The target is the Predicted Peptidoglycan domain-containing protein from Balnearium lithotrophicum.

Target sequence: MRNFDKAFELLMRFEGGYVNDKDDPGSETKFGISKKQYPNLDIKSLTKEQAKEIYWKDYWLKAKCPDLEAYHPKLAIYHFDTAVNTGIRTAGKILQRAINKQGFKLYVDGIVGPITVSTLKECHIGTLLRDYLLQRELYYKEITDKKKVLRKFFRGWINRTLELYLI

Starting minibinder sequence: MTEREIVEYYAEILEEKKKRLKRIIREDDYKEAGILAADLQRFADEIQEDVKKMKNKELKKDLTDIGDDVLLMAFFLFLMIN

Predicted starting complex, target first:
């Protein structure tokens, strides 16, 4: 819970505002929680504590952050933020690519299961933390190279990754 | 300087580079991002030269980790400005 509290507060530094575009009702967002993702949720009345519970259940737990936290607190924080920003499956692939940079042969399927967790425990932590952030940025570069319209977000994504490095 | 003092010297400078990076991010200062990126490349070269000379395996690893952090920051800044 304590590392999740840190991860959530770091996320809120960038996701805390309310946004509603009347021309795109699914884009209604508060605390980074969108109507598109949660169509039955009253976004306008959403409290920070309710948003925190959603992030705990739907991201921290589902992305297997408790297993990563047992290995190293910073890795769990990196992975939580990445899962929120890229999706859980993509974050799992980023983790697996980072592990494989140390010579392992994980399938890069994005599913953080027992094999991924056991292989993680064989990694050098300092190298893994750096390679995680490297793989995250390589993902953003890949998608912006393929879809030029996304390039306007690239600097913000780099800034966010650098803020994770700086914790 | 002892090898431990060398590692501590570079660690202190790394922390100053991180402070510059925090300010650059906060202020969205792309001119300073470019200046820091070039500075980090020179700093990485200095670190690598001292890594080559180190005898103590644990301290050599510590200094290598500092150099790897410097290279990571330089890489991200180059991605940001290019």

All structures and binding effects described here are computed predictions, not measurements.

## Mutant 1: K18I

What does K18I do in the binder's first helix? It is predicted to be strongly deleterious. Lys18 lies against the target's Tyr165 and Leu166, and with the shorter, branched isoleucine no reliable bound structure emerges. The starting design remains the parent sequence, the best so far and the basis for the next edit.

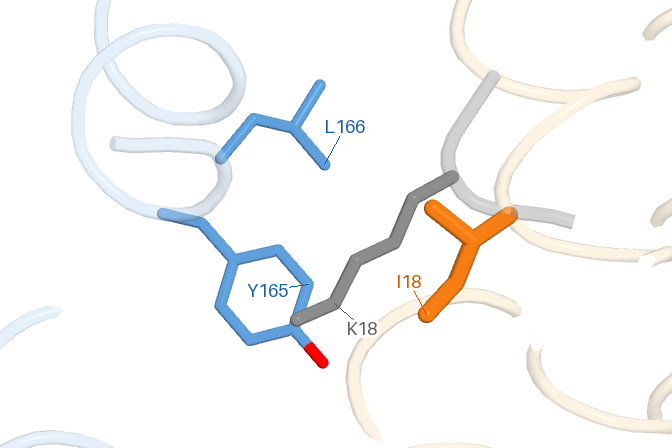
K18I beside target Tyr165 and Leu166, with the old side chain in gray, the new one in orange and target residues in blue. Only one of the repeated predictions is pictured each time, with dashes for its possible hydrogen bonds; the description keeps to bonds found in a majority of the models.

## Mutant 2: K22W

How does K22W fare, one helical turn along? It ranks far lower. Lys22 rests against target Leu166, whereas the tryptophan mutant cannot be placed with any certainty. The large, rigid ring may be too bulky here.

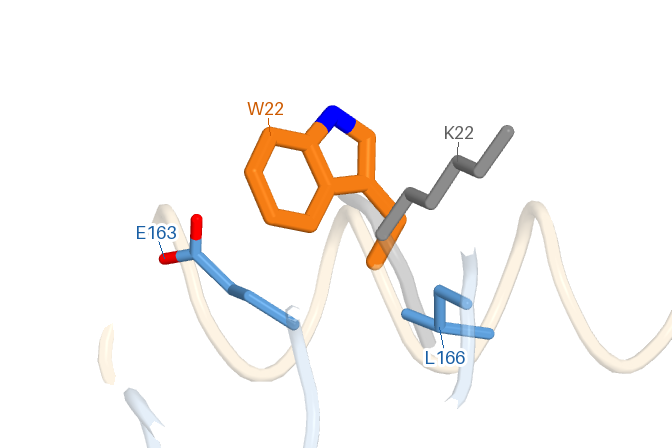
K22W with target Glu163 and Leu166.

## Mutant 3: L72F

What follows from L72F in the third helix? The predicted effect is positive. Leu72 touches the target's Arg130 and Tyr165; phenylalanine keeps both and also reaches Leu133 and Leu134, probably filling this largely hydrophobic patch better.

Elsewhere, binder Leu79 gains contact with target Ile158, while Ile25 loses target Asn159, Phe76 loses target Leu133, and Met80 loses its backbone hydrogen bond to target Arg155. L72F joins the parent sequence.

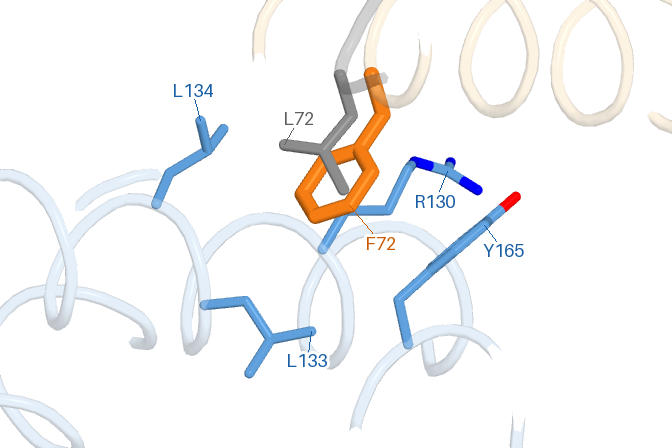
L72F with target Arg130, Leu133, Leu134 and Tyr165.

## Mutant 4: D68P

How does D68P, in the same helix, compare? It ranks lower. Proline still touches target Arg130 but cannot form the salt bridge that Asp68 makes. Binder Asp65 also loses its bridge to Arg130, and Asp69 stops nestling against target Tyr165. Proline lacks a backbone amide hydrogen, so a distorted helix could explain these wider losses.

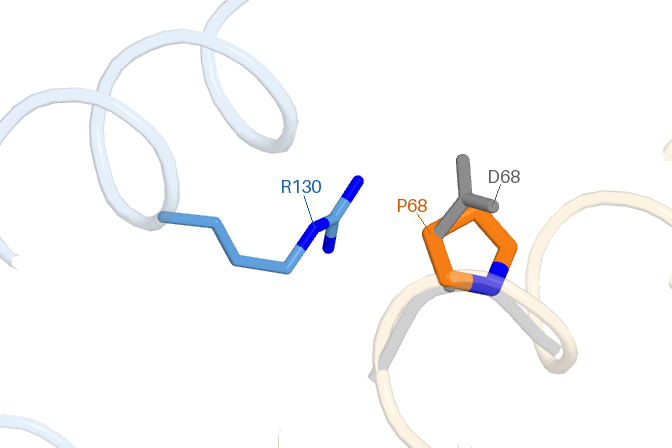
D68P with target Arg130.

## Mutant 5: K18R+D68M+D69Q+F76R

What happens with K18R+D68M+D69Q+F76R? The predicted effect is strongly negative, and the binding arrangement is unresolved. The edits alter Lys18, remove the charges that Asp68 and Asp69 offer target Arg130, and put a charge where Phe76 meets the target's Leu134, Glu137, Thr161 and Leu162. Their separate contributions are unknown.

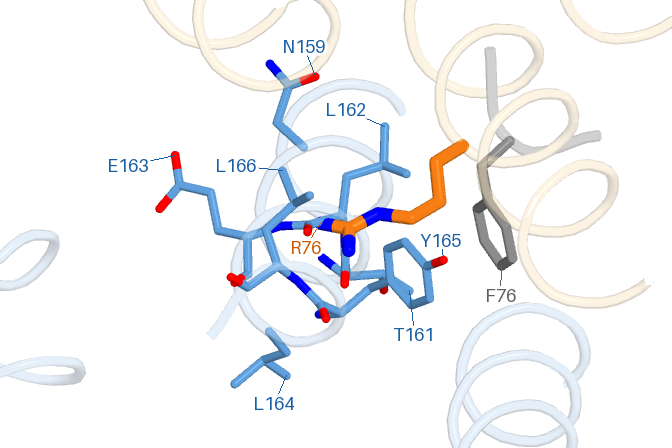
F76R overlaid on the parent's pose, with target Asn159 and Thr161 through Leu166.

## Mutant 6: K18V+K22F+Y30A+F72W

And K18V+K22F+Y30A+F72W? This mutant ranks far lower, with no dependable model of the complex. Both lysines beside target Leu166 are replaced, the second helix loses the Tyr30 side chain that hydrogen-bonds to target Arg155, and the ring at binder position 72 grows. The first two edits resemble mutants 1 and 2, but any of the four could contribute.

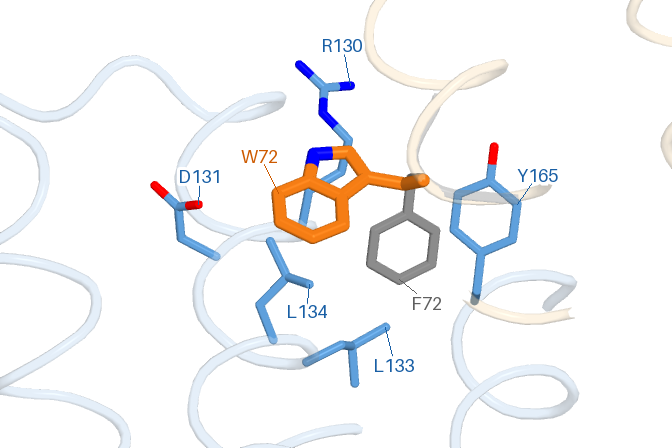
F72W overlaid on the parent's pose, with target Arg130, Asp131, Leu133, Leu134 and Tyr165.

## Mutant 7: D68E

What is the effect of lengthening an acidic side chain with D68E? It is predicted to be neutral, so the parent sequence stays. Glu68 touches target Arg130 without keeping the salt bridge. That bridge therefore seems dispensable, which suggests that D68P suffers mainly from its effect on the backbone.

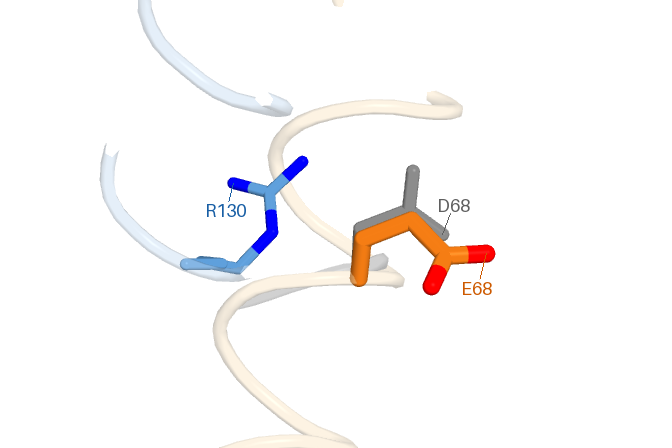
D68E with target Arg130.

## Mutant 8: Y30P+D65S+F76E+M80Y

Where does Y30P+D65S+F76E+M80Y rank? Far below the parent sequence. Pro30 only grazes target Arg155, and Ser65 gives up the salt bridge to target Arg130, which binder Phe72 also stops touching. Glu76 brings a negative charge close to the target's Glu137, a likely repulsion. Tyr80 makes fuller contact than methionine with target Arg155 and Ile158, but its own effect cannot be separated from the rest.

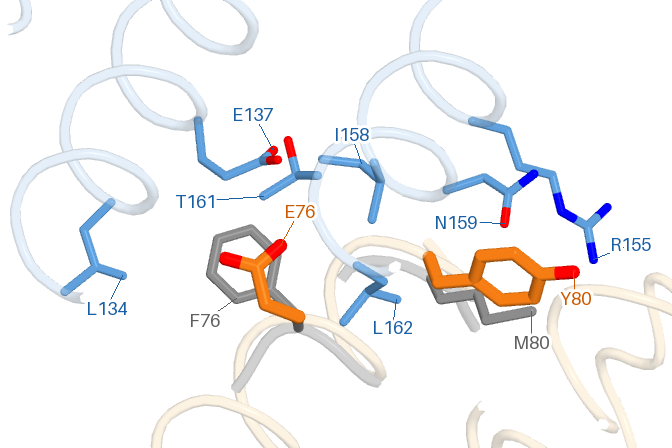
F76E+M80Y with target Leu134, Glu137, Arg155, Ile158, Asn159, Thr161 and Leu162.

## Mutant 9: L21R+D28A+D65K+F72Y

What comes of L21R+D28A+D65K+F72Y? The set is predicted to be strongly deleterious, and its placement is uncertain. Arginine replaces a leucine that sits against target Leu162 and Leu166, and lysine reverses a charge paired with target Arg130. Tyr72 adds a hydroxyl in mostly nonpolar surroundings, while the loop residue Asp28 had little contact to lose. Several causes are plausible, and none is isolated.

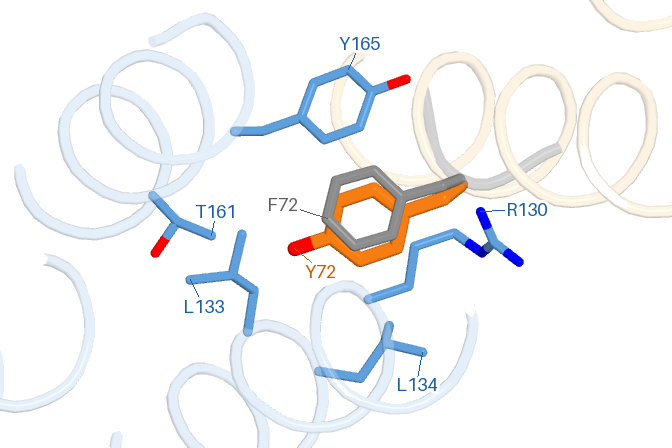
F72Y overlaid on the parent's pose, with target Arg130, Leu133, Leu134, Thr161 and Tyr165.

## Mutant 10: L21F+D65Y+M73P+F76Y

How does L21F+D65Y+M73P+F76Y perform? The predicted effect is large and negative, with no trustworthy bound structure. Binder positions 21 and 76, both beside target Leu162, grow larger, and Asp65's charge is removed. Proline replaces Met73, a neighbor of target Tyr165, inside a helix. Crowding, a lost salt bridge or a kink could each be responsible.

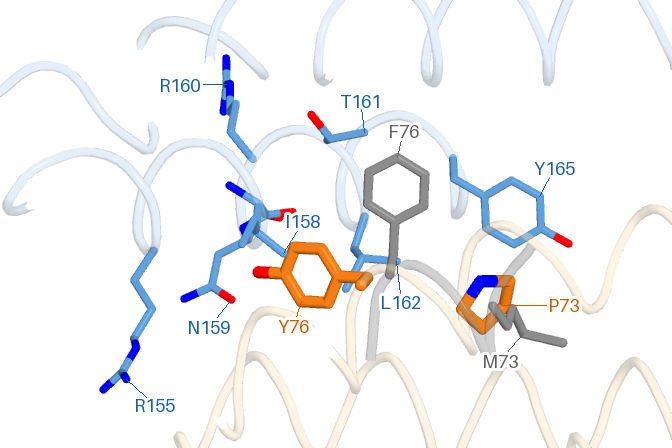
F76Y+M73P overlaid on the parent's pose, with target Arg155, Ile158 through Leu162, and Tyr165.

## Mutant 11: Y30I

Does Y30I in the second helix change the ranking? It ranks about level with the parent sequence and is not kept. Isoleucine still leans against target Arg155 but lacks tyrosine's hydrogen bond to it. Nonpolar contact with the arginine appears to suffice.

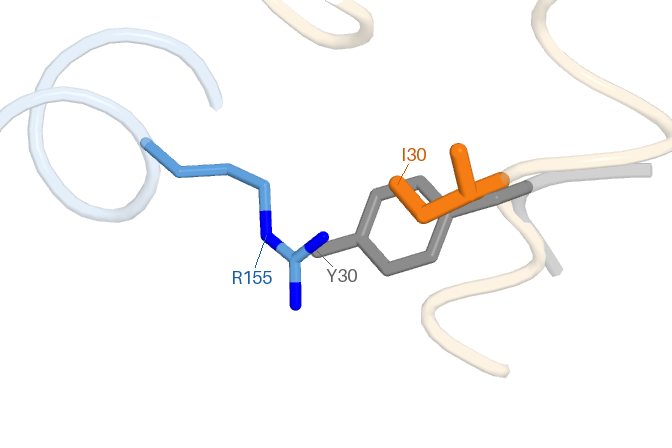
Y30I with target Arg155.

## Mutant 12: K18M

What about K18M, which swaps lysine for a similarly flexible but uncharged side chain? It ranks much lower. Met18 keeps contact with target Leu166 but loses Tyr165. Since isoleucine also fares poorly, hydrophobicity alone seems insufficient: lysine's reach or its charged tip may matter.

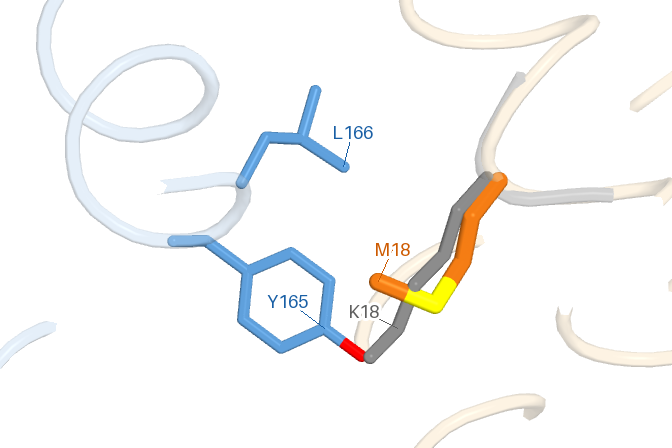
K18M with target Tyr165 and Leu166.

## Mutant 13: K61F

What does K61F bring to the third helix? It is predicted to be beneficial. Lys61 touched target His124 in the starting design but has no consistent partner in the current parent sequence. Phenylalanine settles against that loop histidine, plausibly because a rigid ring offers a steadier surface than a mobile lysine. K61F is carried forward alongside L72F.

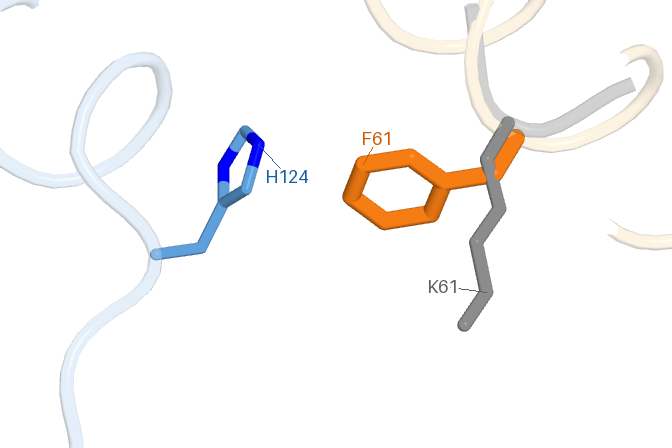
K61F with target His124.

## Mutant 14: D28R

How does reversing a binder loop charge with D28R turn out? The predicted effect is neutral. Asp28 has no lasting target contact in this parent sequence, and arginine merely brushes target Asn159 and Glu163. Binder Phe76 and Met80 gain contact with target Ile158, and Met80 with Arg155 too, without a ranking benefit. The edit is left behind.

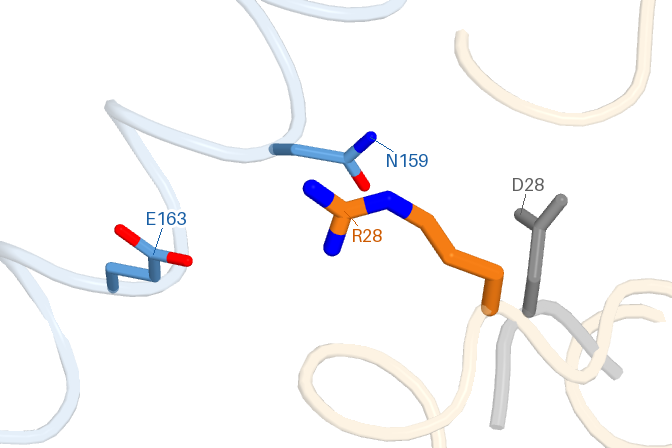
D28R with target Asn159 and Glu163.

## Mutant 15: L79W

What happens with L79W near the binder's C-terminus? The ranking is essentially unchanged, and the parent sequence stands. Leu79 touches target Ile158, while tryptophan also reaches Glu137, Lys141 and Phe154. Binder Met80 gains Ile158 as well, but Phe72 and Phe75 both lose target Leu134. The gains and losses may cancel.

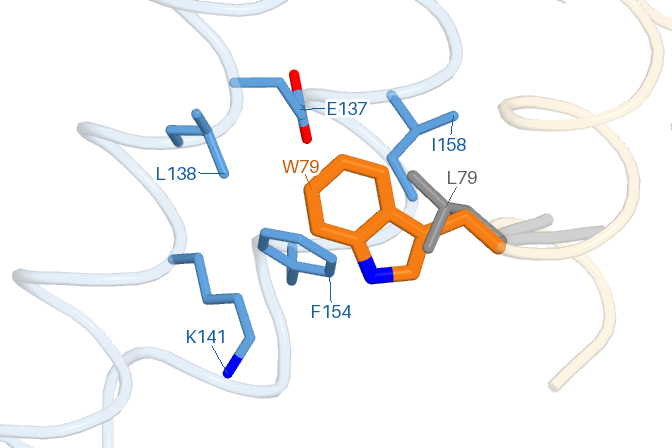
L79W with target Glu137, Leu138, Lys141, Phe154 and Ile158.

## Mutant 16: I25Q

How does the first helix take I25Q? The edit is predicted to be strongly deleterious. Glutamine keeps isoleucine's contacts with target Leu162 and Glu163 and adds a hydrogen bond to the backbone of target Asn159. Binder Asp28 also gains a salt bridge to target Arg155.

However, binder Asp69 loses its hydrogen bond to target Tyr165, and Phe76 loses target Leu134. Burying a polar amide beside Leu162 may cost more than the new bonds repay, though the contacts do not fully explain so large a drop.

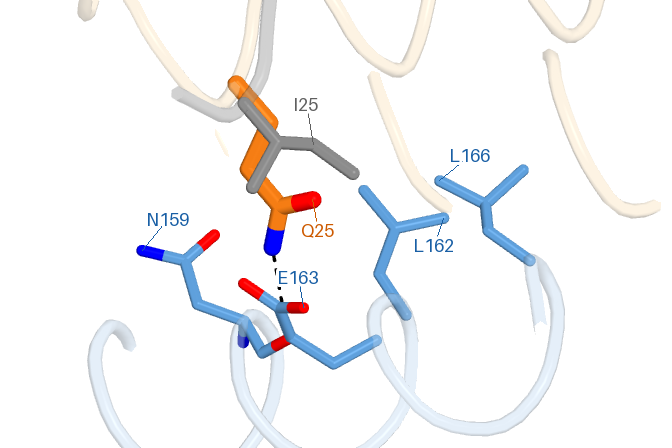
I25Q with target Asn159, Leu162, Glu163 and Leu166.

## Mutant 17: K22G+F75T+F76M+L79W

What is the result of K22G+F75T+F76M+L79W? It ranks higher, and all four edits enter the parent sequence. Gly22 hardly reaches target Leu166, and Thr75 gives up target Leu134. Met76 keeps target Glu137 and Leu162 but releases Leu134 and Thr161. Trp79 trades target Ile158 for Glu137, Leu138, Lys141 and Phe154.

Binder Met80 now meets Ile158, and Asn82 forms a backbone hydrogen bond with target Arg151, although Asp69 loses its hydrogen bond to target Tyr165. Because L79W alone is predicted to be neutral, smaller neighbors may help the tryptophan settle, but no single edit can take the credit.

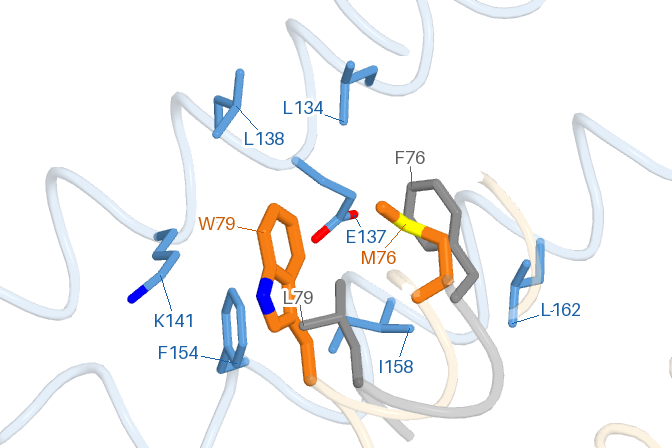
F76M+L79W with target Leu134, Glu137, Leu138, Lys141, Phe154, Ile158 and Leu162.

## Mutant 18: Q48E

What does Q48E do in the second helix? It is predicted to be neutral and is not adopted. Neither glutamine nor glutamate keeps up any contact with the target, which probably explains why the added charge matters little.

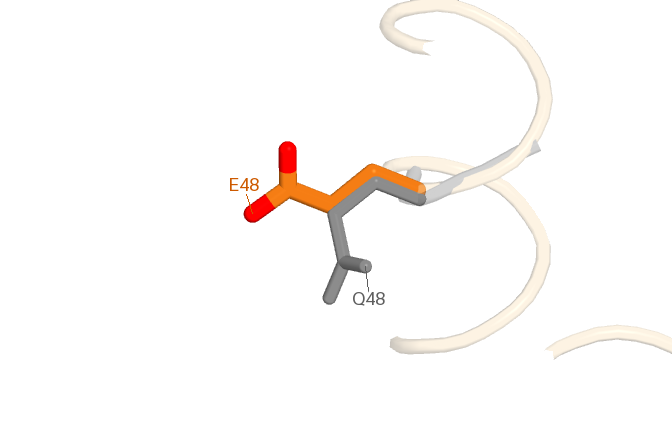
Q48E, with no target residue close enough to be drawn.

## The resulting design and its target

The best design is mutant 17, carrying K22G+K61F+L72F+F75T+F76M+L79W. It ranks far higher than the starting design, and its interface is predicted with confidence.

Final sequence: MTEREIVEYYAEILEEKKKRLGRIIREDDYKEAGILAADLQRFADEIQEDVKKMKNKELKFDLTDIGDDVLFMATMLFWMIN

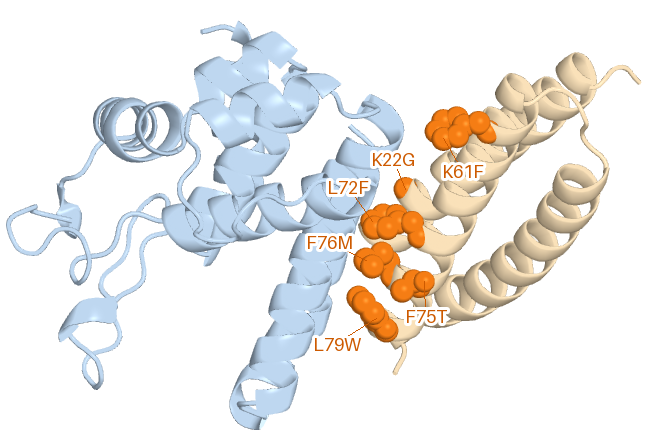
The whole final complex, with the target in pale blue, the binder in pale orange and side chains that differ from the start as orange spheres.

The predictions favor a largely nonpolar face on the binder's third helix. Phe72 against the target's Arg130, Leu133, Leu134 and Tyr165, and Phe61 against its His124, each have support from a single edit. Trp79 beside target Leu138 and Phe154 is favored only as part of the set with Gly22, Thr75 and Met76. Binder Met73 and Met80 extend this face to target Tyr165 and Ile158.

On the first helix, the predictions favor keeping Lys18 by target Tyr165 and Leu166, and nonpolar Ile25 by target Leu162. Binder Leu21 shares this patch but was never varied alone. Position 30 accepts tyrosine or isoleucine against target Arg155. The binder's Asp65, Asp68 and Asp69 complement target Arg130, although the salt bridge from position 68 appears optional.

The predictions argue against isoleucine or methionine at binder position 18, tryptophan at 22, glutamine at 25 and proline at 68. Charged residues at 21 or 76 and removal of the acids at 65 or 69 are also suspect, though seen only in combinations. Extra contacts alone are not enough: the favored edits add nonpolar surface while leaving most of the surrounding interface in place.